Q: What is the target, and where does the binder sit on it?

A: It is a TCTP domain-containing protein, possibly just one domain of it. A 78-residue minibinder lies against a helical face where lysines surround hydrophobic side chains and a glutamate. Every structure and binding verdict here comes from computation, not experiment.

Q: The target sequence is: MLVYQDILSGDELLSDSFSGTEIENGMLLEVQGKWVVQGAITVDIGANPSAVGADEGEGVDDQAIKVVDIIDTFRLQEQPAFDKKQFVIFMKRYIKNLTTKLDAEEQNLFKKHIESATKFLLSKLSDLQFFVGESMHDDGGLVFAYYKEGATDPTFLYFAYGLKEIKC

The starting binder is: SLDFSGLSREEKRELVHRAAFMAWVDPEGEPEFYEVAAAAGLSSRLARRLLERYIAAWDNGEPGEKIPLIIDEAFAAQ

A model of the two together, with the target as the first chain:
């Protein structure tokens, strides 16, 4: 199992249990989220020998809370929406800090493409929800979510160069 | 100094653009921006004006159409 850790904060933001596609010349990782019923998922079989029974599931459904799988799994912390000035202040600091962590080949590709990815995010800014990792470190990357036209489940965006793989 | 002989106008424009972005990200990149701009044929005055306008566009959160115009105007004036 691979976990994707924020290079700057150390927070776990994603895993290989969630499929992703690179966009914006590999600068962003696009990952499909899904709304799930937390009550049905959080039933502990060890603590409740009949947890898989339909009647128990239905009782939880009366009080069921719907959560997005990625947000719940990685305990992402929603932030207030960023306006354009707040976002560019974040991006300036983030790009500077992240660049110091990249090797020469990574820096070349990052420097080549990251402006376009930043403009892409700016073009969608009013449609984005904003998250940070569980620790809420000031230096950590943002994670974004938005709904594609007609979608009922959110799509997540990650800074691909801001993630490192950890074998668990 | 850098030697951009053999590069097209568009290739020089792209290198100047990238150097300006990195100087916006980190002010310690400004010397490299001026080196790249000079190699692309921009005078010191044009390069400084370009960078000042470029940084302002980004800092105001409005890089959209302003950035191509800023860069095009600097190259047209050289």
């Amino acid at each position: 199992m691979l976990v994707y850790q924020d290079i700057l904060s150390g927070d776990e933001l994603l895993s290989d249990s969630f499929s992703g596609t690179e966009i914006e010349n590999g600068m962003l990782l696009e990952v499909q989220g899904k709304w799930v019923v937390q009550g049905a998922i959080t039933v502990d079989i060890g603590a409740n020998p009949s947890a898989v029974g339909a009647d128990e599931g239905e009782g939880v459904d009366d009080q069921a809370i719907k959560v997005v799988d990625i947000i719940d799994t990685f305990r992402l912390q929603e932030q207030p929406a960023f306006d354009k000035k707040q976002f560019v202040i974040f991006m300036k600091r983030y790009i500077k800090n992240l660049t110091t962590k990249l090797d020469a080949e990574e820096q070349n590709l990052f420097k080549k493409h990251i402006e376009s990815a930043t403009k892409f995010l700016l073009s969608k800014l009013s449609d984005l929800q904003f998250f940070v990792g569980e620790s809420m470190h000031d230096d950590g990357g943002l994670v974004f979510a938005y709904y594609k036209e007609g979608a009922t489940d959110p799509t997540f965006l990650y800074f691909a160069y801001g993630l490192k793989e950890i074998k668990c | 100094s850098l030697d951009f002989s053999g590069l097209s106008r568009e290739e020089k424009r792209e290198l100047v653009h990238r150097a300006a972005f990195m100087a916006w990200v980190d002010p310690e990149g400004e010397p490299e921006f001026y080196e790249v701009a000079a190699a692309a044929g921009l005078s010191s005055r044009l390069a400084r004006r370009l960078l000042e306008r470029y940084i302002a566009a980004w800092d105001n959160g409005e890089p959209g159409e302003k950035i191509p115009l800023i860069i095009d105007e600097a190259f047209a004036a050289q």

How do they meet?

A: The binder's first helix lays Phe21, Trp24 and Val25 across target Val88, Ile95, Ile114 and nearby lysines. Binder Trp58 and Pro63 cover the area around target Leu122. Binder His17 and Tyr54 hydrogen-bond to target Glu115, while binder Asp26 and Asp59 form salt bridges with target Lys96 and Lys92, respectively. This is the initial working design.

Q: Where does the Phe21Trp mutant land relative to it?

A: Below it, by prediction. The larger ring keeps phenylalanine's contacts with target Ile95, Ile114 and Glu115 and adds Thr118, so the contacts don't explain the drop. Phe21 stays.

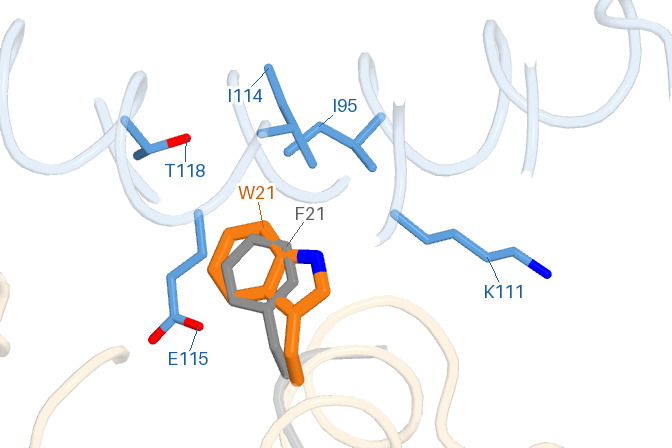
Phe21Trp near target Ile95, Ile114, Glu115 and Thr118, with the old side chain gray, the new one orange and target residues blue. In every panel, a dashed line is a polar contact in that particular model; a bond that most other predictions lack is treated as absent in the text.

Q: After Gly61Val, does the binder bind more or less avidly?

A: Apparently neither; predicted binding looks unchanged. The loop glycine grazes target Lys84 and Val88. Valine reaches target Leu122, but binder Pro63 leaves that residue and Lys119, perhaps an even trade. Gly61 stays.

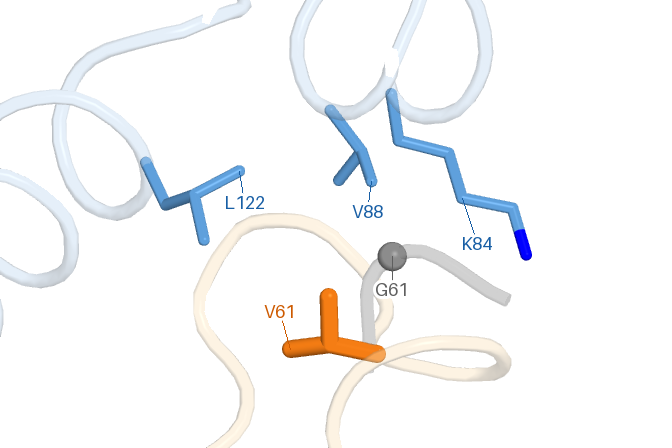
Gly61Val with target Lys84, Val88 and Leu122.

Q: Does Trp24Glu leave the target bound more firmly?

A: No, far less firmly in the model. Tryptophan lies against target Val88 and Lys92. Glutamate forms a salt bridge with the lysine but abandons the valine, suggesting that a charge pair cannot replace the ring's broad nonpolar surface.

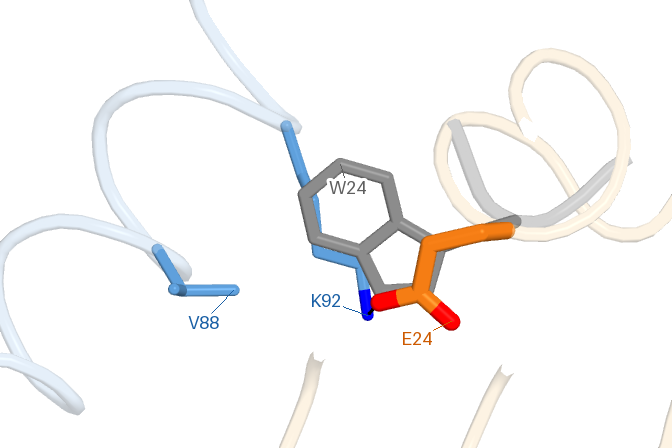
Trp24Glu with target Val88 and Lys92.

Q: Where does Ile67Glu, in the fourth helix, land?

A: Above the working design in predicted binding, so it is carried forward. Isoleucine only brushes target Glu115 and Lys119. Glutamate pairs with Lys119, and binder Glu62 gains a salt bridge to target Lys84. These attractions seem to outweigh the like charge of nearby Glu115.

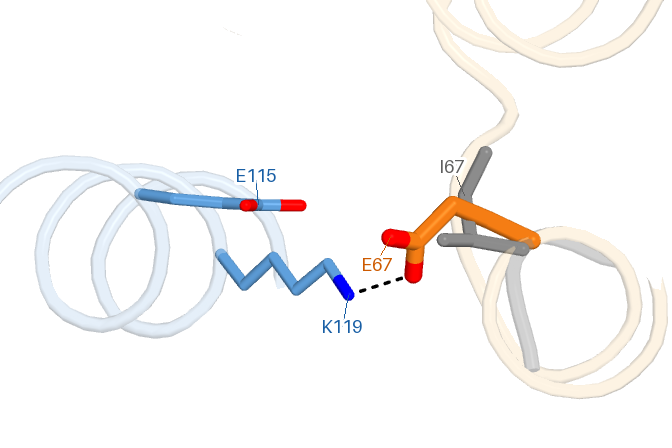
Ile67Glu with target Glu115 and Lys119.

Q: Is binding more or less avid after Glu14His?

A: Neither, the prediction suggests. This first-helix glutamate hardly reaches target Lys112, and histidine finds no lasting partner. Binder His17 loses target Glu115 and binder Arg18 loses target Lys112, without evident cost. Glu14 stays.

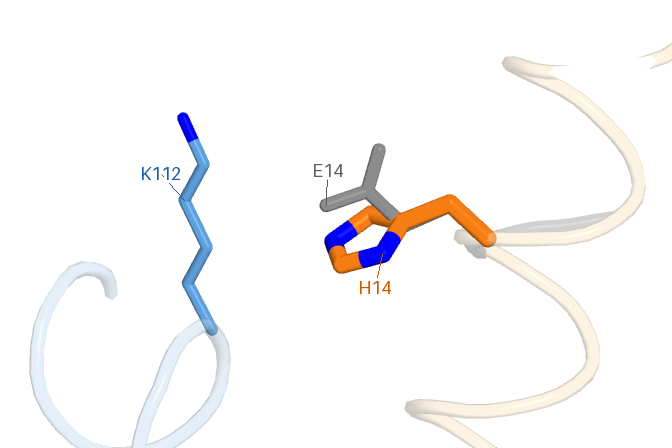
Glu14His with target Lys112.

Q: I'm curious whether Arg18Asn with Phe21His holds the target more firmly.

A: No, the modelled hold is far weaker. Arginine rests against target Lys111 and Lys112, which the shorter asparagine scarcely reaches. Histidine keeps target Glu115 but loses Ile95 and Ile114. Binder Trp58 also loses some packing, and Glu62 its salt bridge. A polar ring probably suits the isoleucines poorly, though neither mutation is isolated.

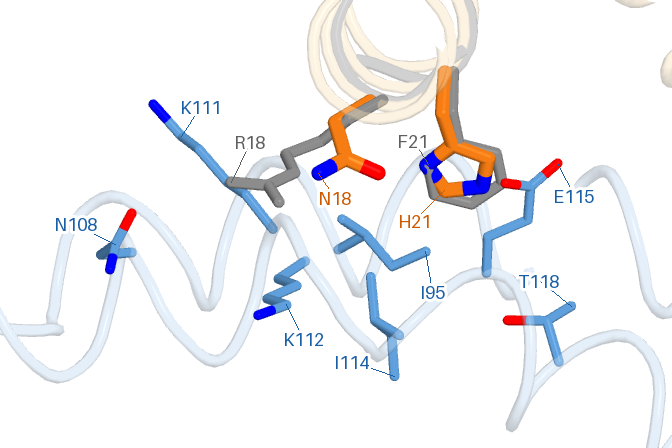
Arg18Asn and Phe21His with target Ile95, Lys111, Lys112, Ile114 and Glu115.

Q: Where does the mutant with Asp26Ala and Pro63Ile land?

A: Below the working design, as computed. Alanine in the loop still touches target Lys96 but cannot form the salt bridge, while isoleucine in the fourth helix keeps proline's contacts with target Lys119 and Leu122. The binder also loses its bridge to target Lys84 and Trp58's contact with target Val88. Lost charge pairing may matter, but either mutation could be responsible.

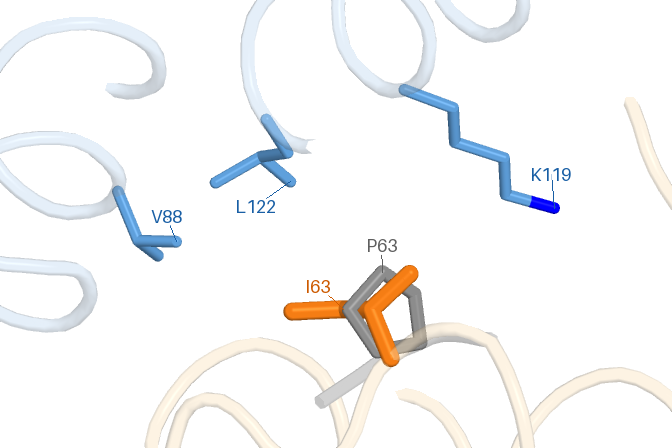
Pro63Ile with target Val88, Lys119 and Leu122.

Q: After Arg48Ser and Gly64Leu, is binding more or less avid?

A: More avid, the model suggests, and both join the working design. Position 48, in the third helix, has no stable target contact before or after. Gly64 has none either, but leucine extends from the fourth helix onto target Lys119, Leu122 and Ser123. Binder Glu65 also replaces Glu62 as the partner of target Lys84. The added packing is a plausible cause, though this pair alone cannot establish that.

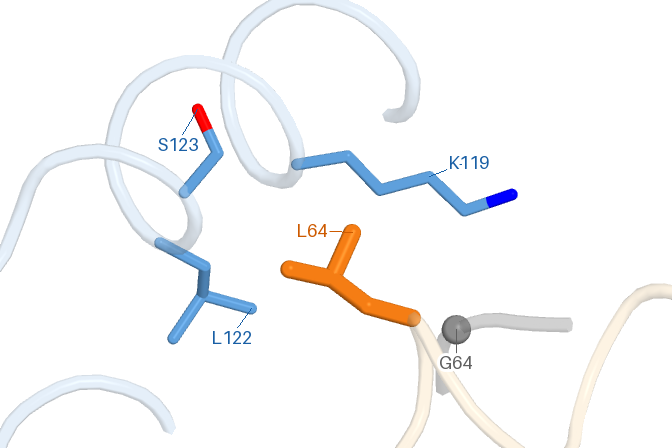
Gly64Leu with target Lys119, Leu122 and Ser123.

Q: Do Val25Met and Gly61Tyr leave the target bound more firmly?

A: No, much less firmly, by prediction. Methionine keeps target Ile95 and trades Lys96 for Met91 and Lys92. Tyrosine presses on target Lys84, Lys85 and Val88, which glycine only skims. Meanwhile binder Asp59 loses its salt bridge, and Trp58 and Pro63 lose packing. The added bulk may unsettle the surrounding fit.

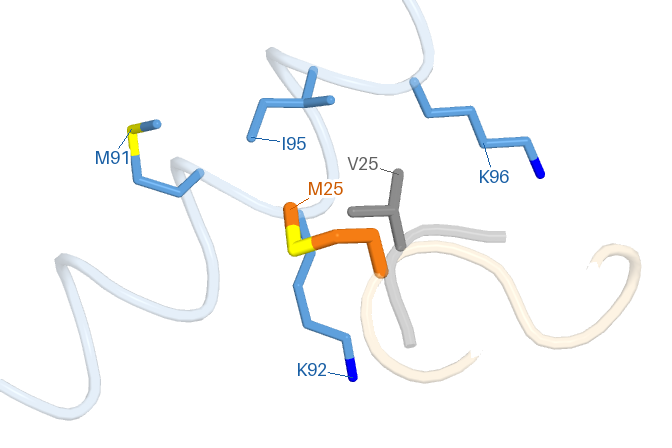
Val25Met with target Met91, Lys92, Ile95 and Lys96.

Q: Where does Glu67Gln stand against the working design?

A: Below it in computed binding. Glutamine is similar in size but uncharged, and the salt bridge to target Lys119 disappears, leaving it no steady contact. Binder His17 also loses target Glu115, and binder Trp58 loses target Val88. This points to the negative charge as what makes Glu67 useful.

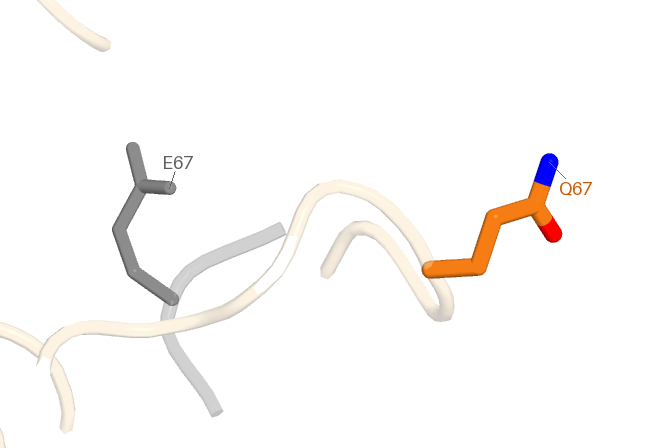
Glu67Gln, with the old binder overlaid on the new pose and no target residue near enough to draw.

Q: After His17Ser, does the binder bind more or less avidly?

A: More avidly, according to the prediction, so serine is kept. It preserves the hydrogen bond to target Glu115 without histidine's packing. Binder Arg18 gains hydrogen bonds to the backbone of target Lys112 and, through its own backbone, to Glu115. Binder Phe21 reaches target Thr118. A smaller residue may let the helix settle better, although some contacts go, including the salt bridge to target Lys96.

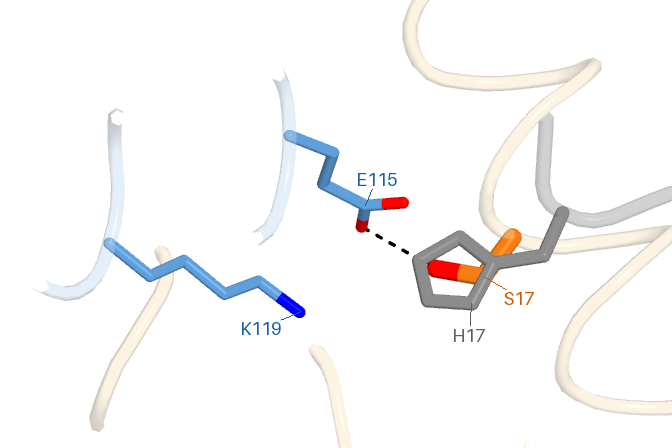
His17Ser with target Glu115 and Lys119.

Q: Is the target held more firmly with Val25Ile and Leu64Gly?

A: No, less firmly in the model. Isoleucine retains valine's contacts and adds target Lys92, but glycine gives up nearly all of leucine's contact with target Lys119, Leu122 and Ser123. That fits a useful role for Leu64, though again two mutations share the result.

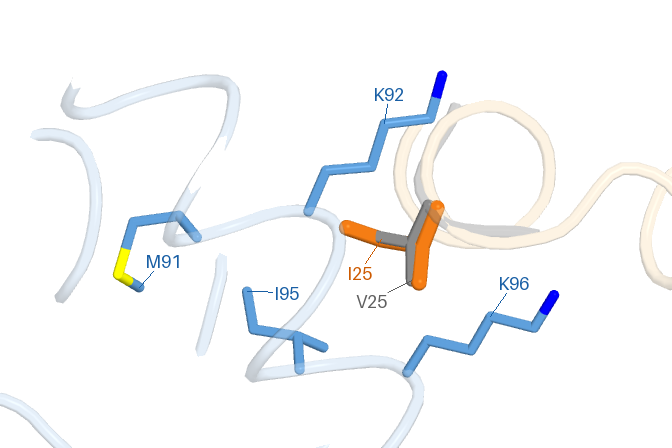
Val25Ile with target Met91, Lys92, Ile95 and Lys96.

Q: Where does the Glu67Lys mutant land?

A: Below the working design, by prediction. Reversing the charge creates a salt bridge with target Glu115 and puts a like charge beside target Lys119, the former partner. Binder Arg18 loses both new hydrogen bonds, and binder Phe21 loses target Thr118. Despite gains elsewhere, pairing with Lys119 appears the better use of this position.

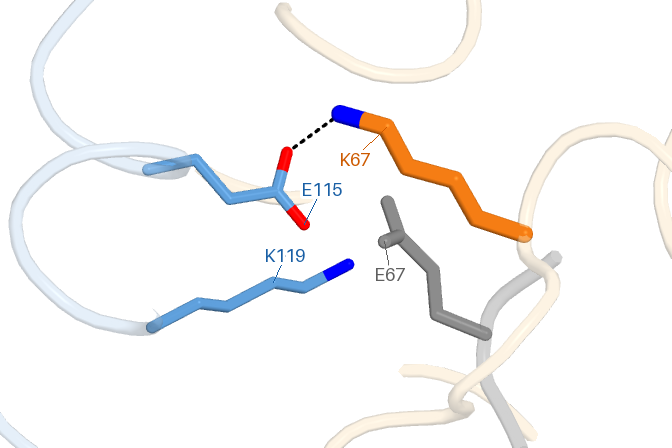
Glu67Lys with target Glu115 and Lys119, the old binder overlaid on the new pose.

Q: Is binding more or less avid after Asp26Asn and Gly61Asp?

A: Far less avid, as modelled. Asparagine still touches target Lys96, and the new aspartate rests on target Lys84 without forming a salt bridge. Binder Pro63 and Leu64 lose target Leu122 and Lys119, respectively, and binder Arg18 loses a hydrogen bond. Replacing the flexible glycine might shift the fourth helix, but the two effects cannot be separated.

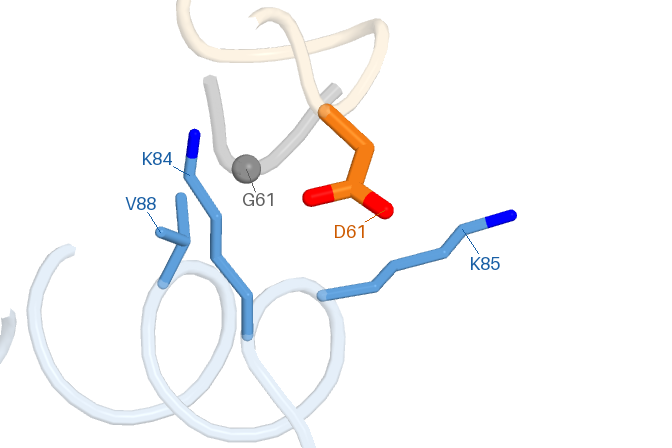
Gly61Asp with target Lys84, Lys85 and Val88.

Q: I wonder whether Met22Ile with Val25Gln gives a firmer hold.

A: No, the expected hold is weaker. In the first helix, isoleucine touches target Lys111 just as methionine does. Glutamine keeps target Ile95, adds Lys92 and hydrogen-bonds to the backbone of Lys96, but neither it nor binder Asp26 now packs against Lys96. That lost cover may contribute.

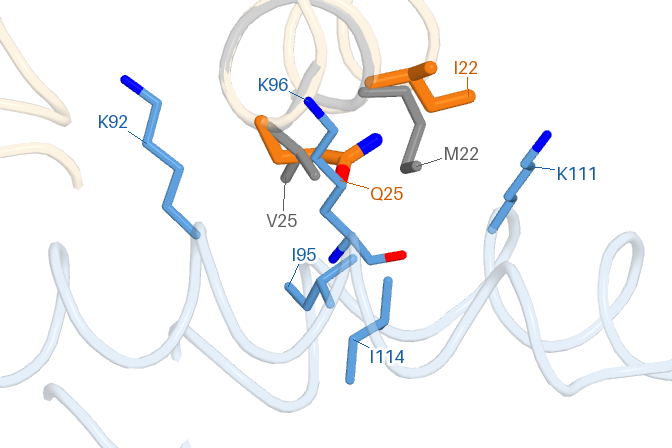
Met22Ile and Val25Gln with target Lys92, Ile95, Lys96 and Lys111.

Q: Where does Trp58Leu land relative to the working design?

A: Far below it in predicted binding. From the third helix, tryptophan spans target Val88, Thr118 and Lys119, whereas leucine merely grazes Val88. Hydrophobic character alone seems insufficient without the ring's reach.

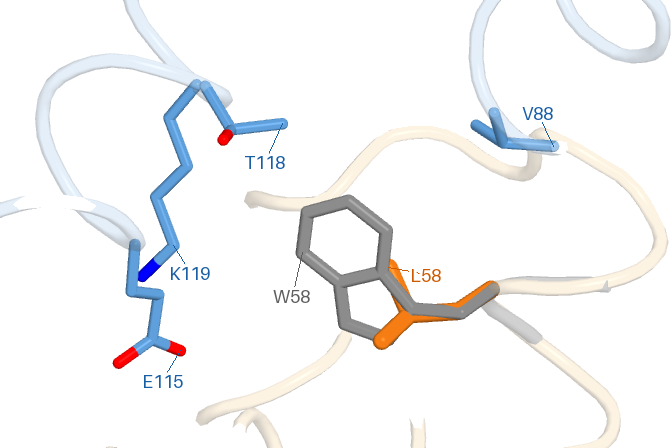
Trp58Leu with target Val88, Glu115, Thr118 and Lys119.

Q: After Phe21His and Val25Gln, does the binder bind more or less avidly?

A: Far less avidly, the model indicates. Histidine retains only target Glu115, losing Ile95, Ile114 and Thr118, while glutamine keeps Ile95 but loses Lys96. Binder Arg18's hydrogen bonds go too. Both mutants containing His21 fare very poorly, which suggests a need for a nonpolar ring, though neither tests it alone.

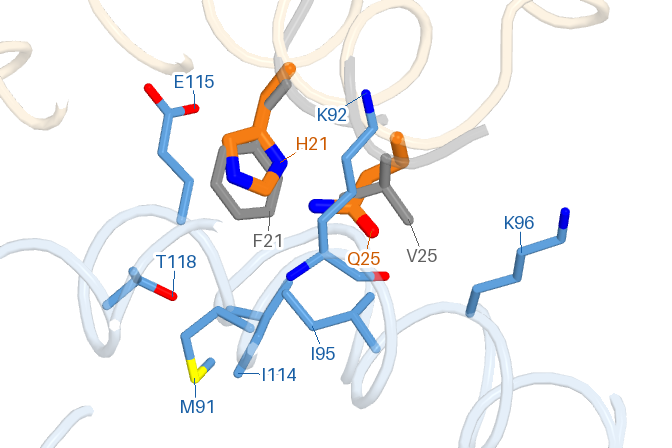
Phe21His and Val25Gln with target Ile95, Lys96, Ile114, Glu115 and Thr118.

Q: Which design is best overall?

A: The one carrying His17Ser, Arg48Ser, Gly64Leu and Ile67Glu. It is predicted to bind far better than the start, and its interface is modelled with confidence.

Its sequence is: SLDFSGLSREEKRELVSRAAFMAWVDPEGEPEFYEVAAAAGLSSRLASRLLERYIAAWDNGEPLEKEPLIIDEAFAAQ

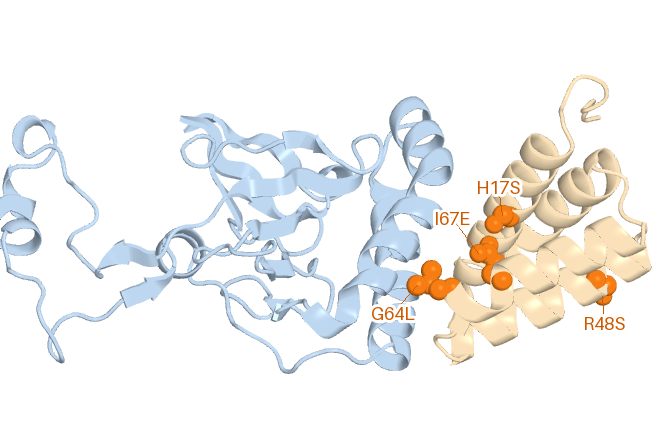
The final complex, with the target pale blue, the binder pale orange and side chains that differ from the start as orange spheres.

Q: What does this target want from a binder?

A: The predictions favor an aromatic core: binder Phe21 on target Ile95 and Ile114, Trp24 on target Val88 and Lys92, and Trp58 across target Val88, Thr118 and Lys119. Around it, they favor a small hydrogen-bonding residue at binder position 17 facing target Glu115, a negative charge at 67 facing target Lys119, and probably leucine at 64 against target Leu122. Binder Tyr54 adds a hydrogen bond, and Asp59 and Glu65 add salt bridges, though none of the three is tested directly.

The predictions argue against trading either tryptophan for a smaller side chain, enlarging Phe21 or making it polar, and neutralizing or reversing Glu67. With less certainty, they favor leaving binder Val25, Asp26 and Gly61 alone, since their replacements lose only in pairs and Gly61Val makes little difference. A new contact is worth judging alongside whatever it displaces.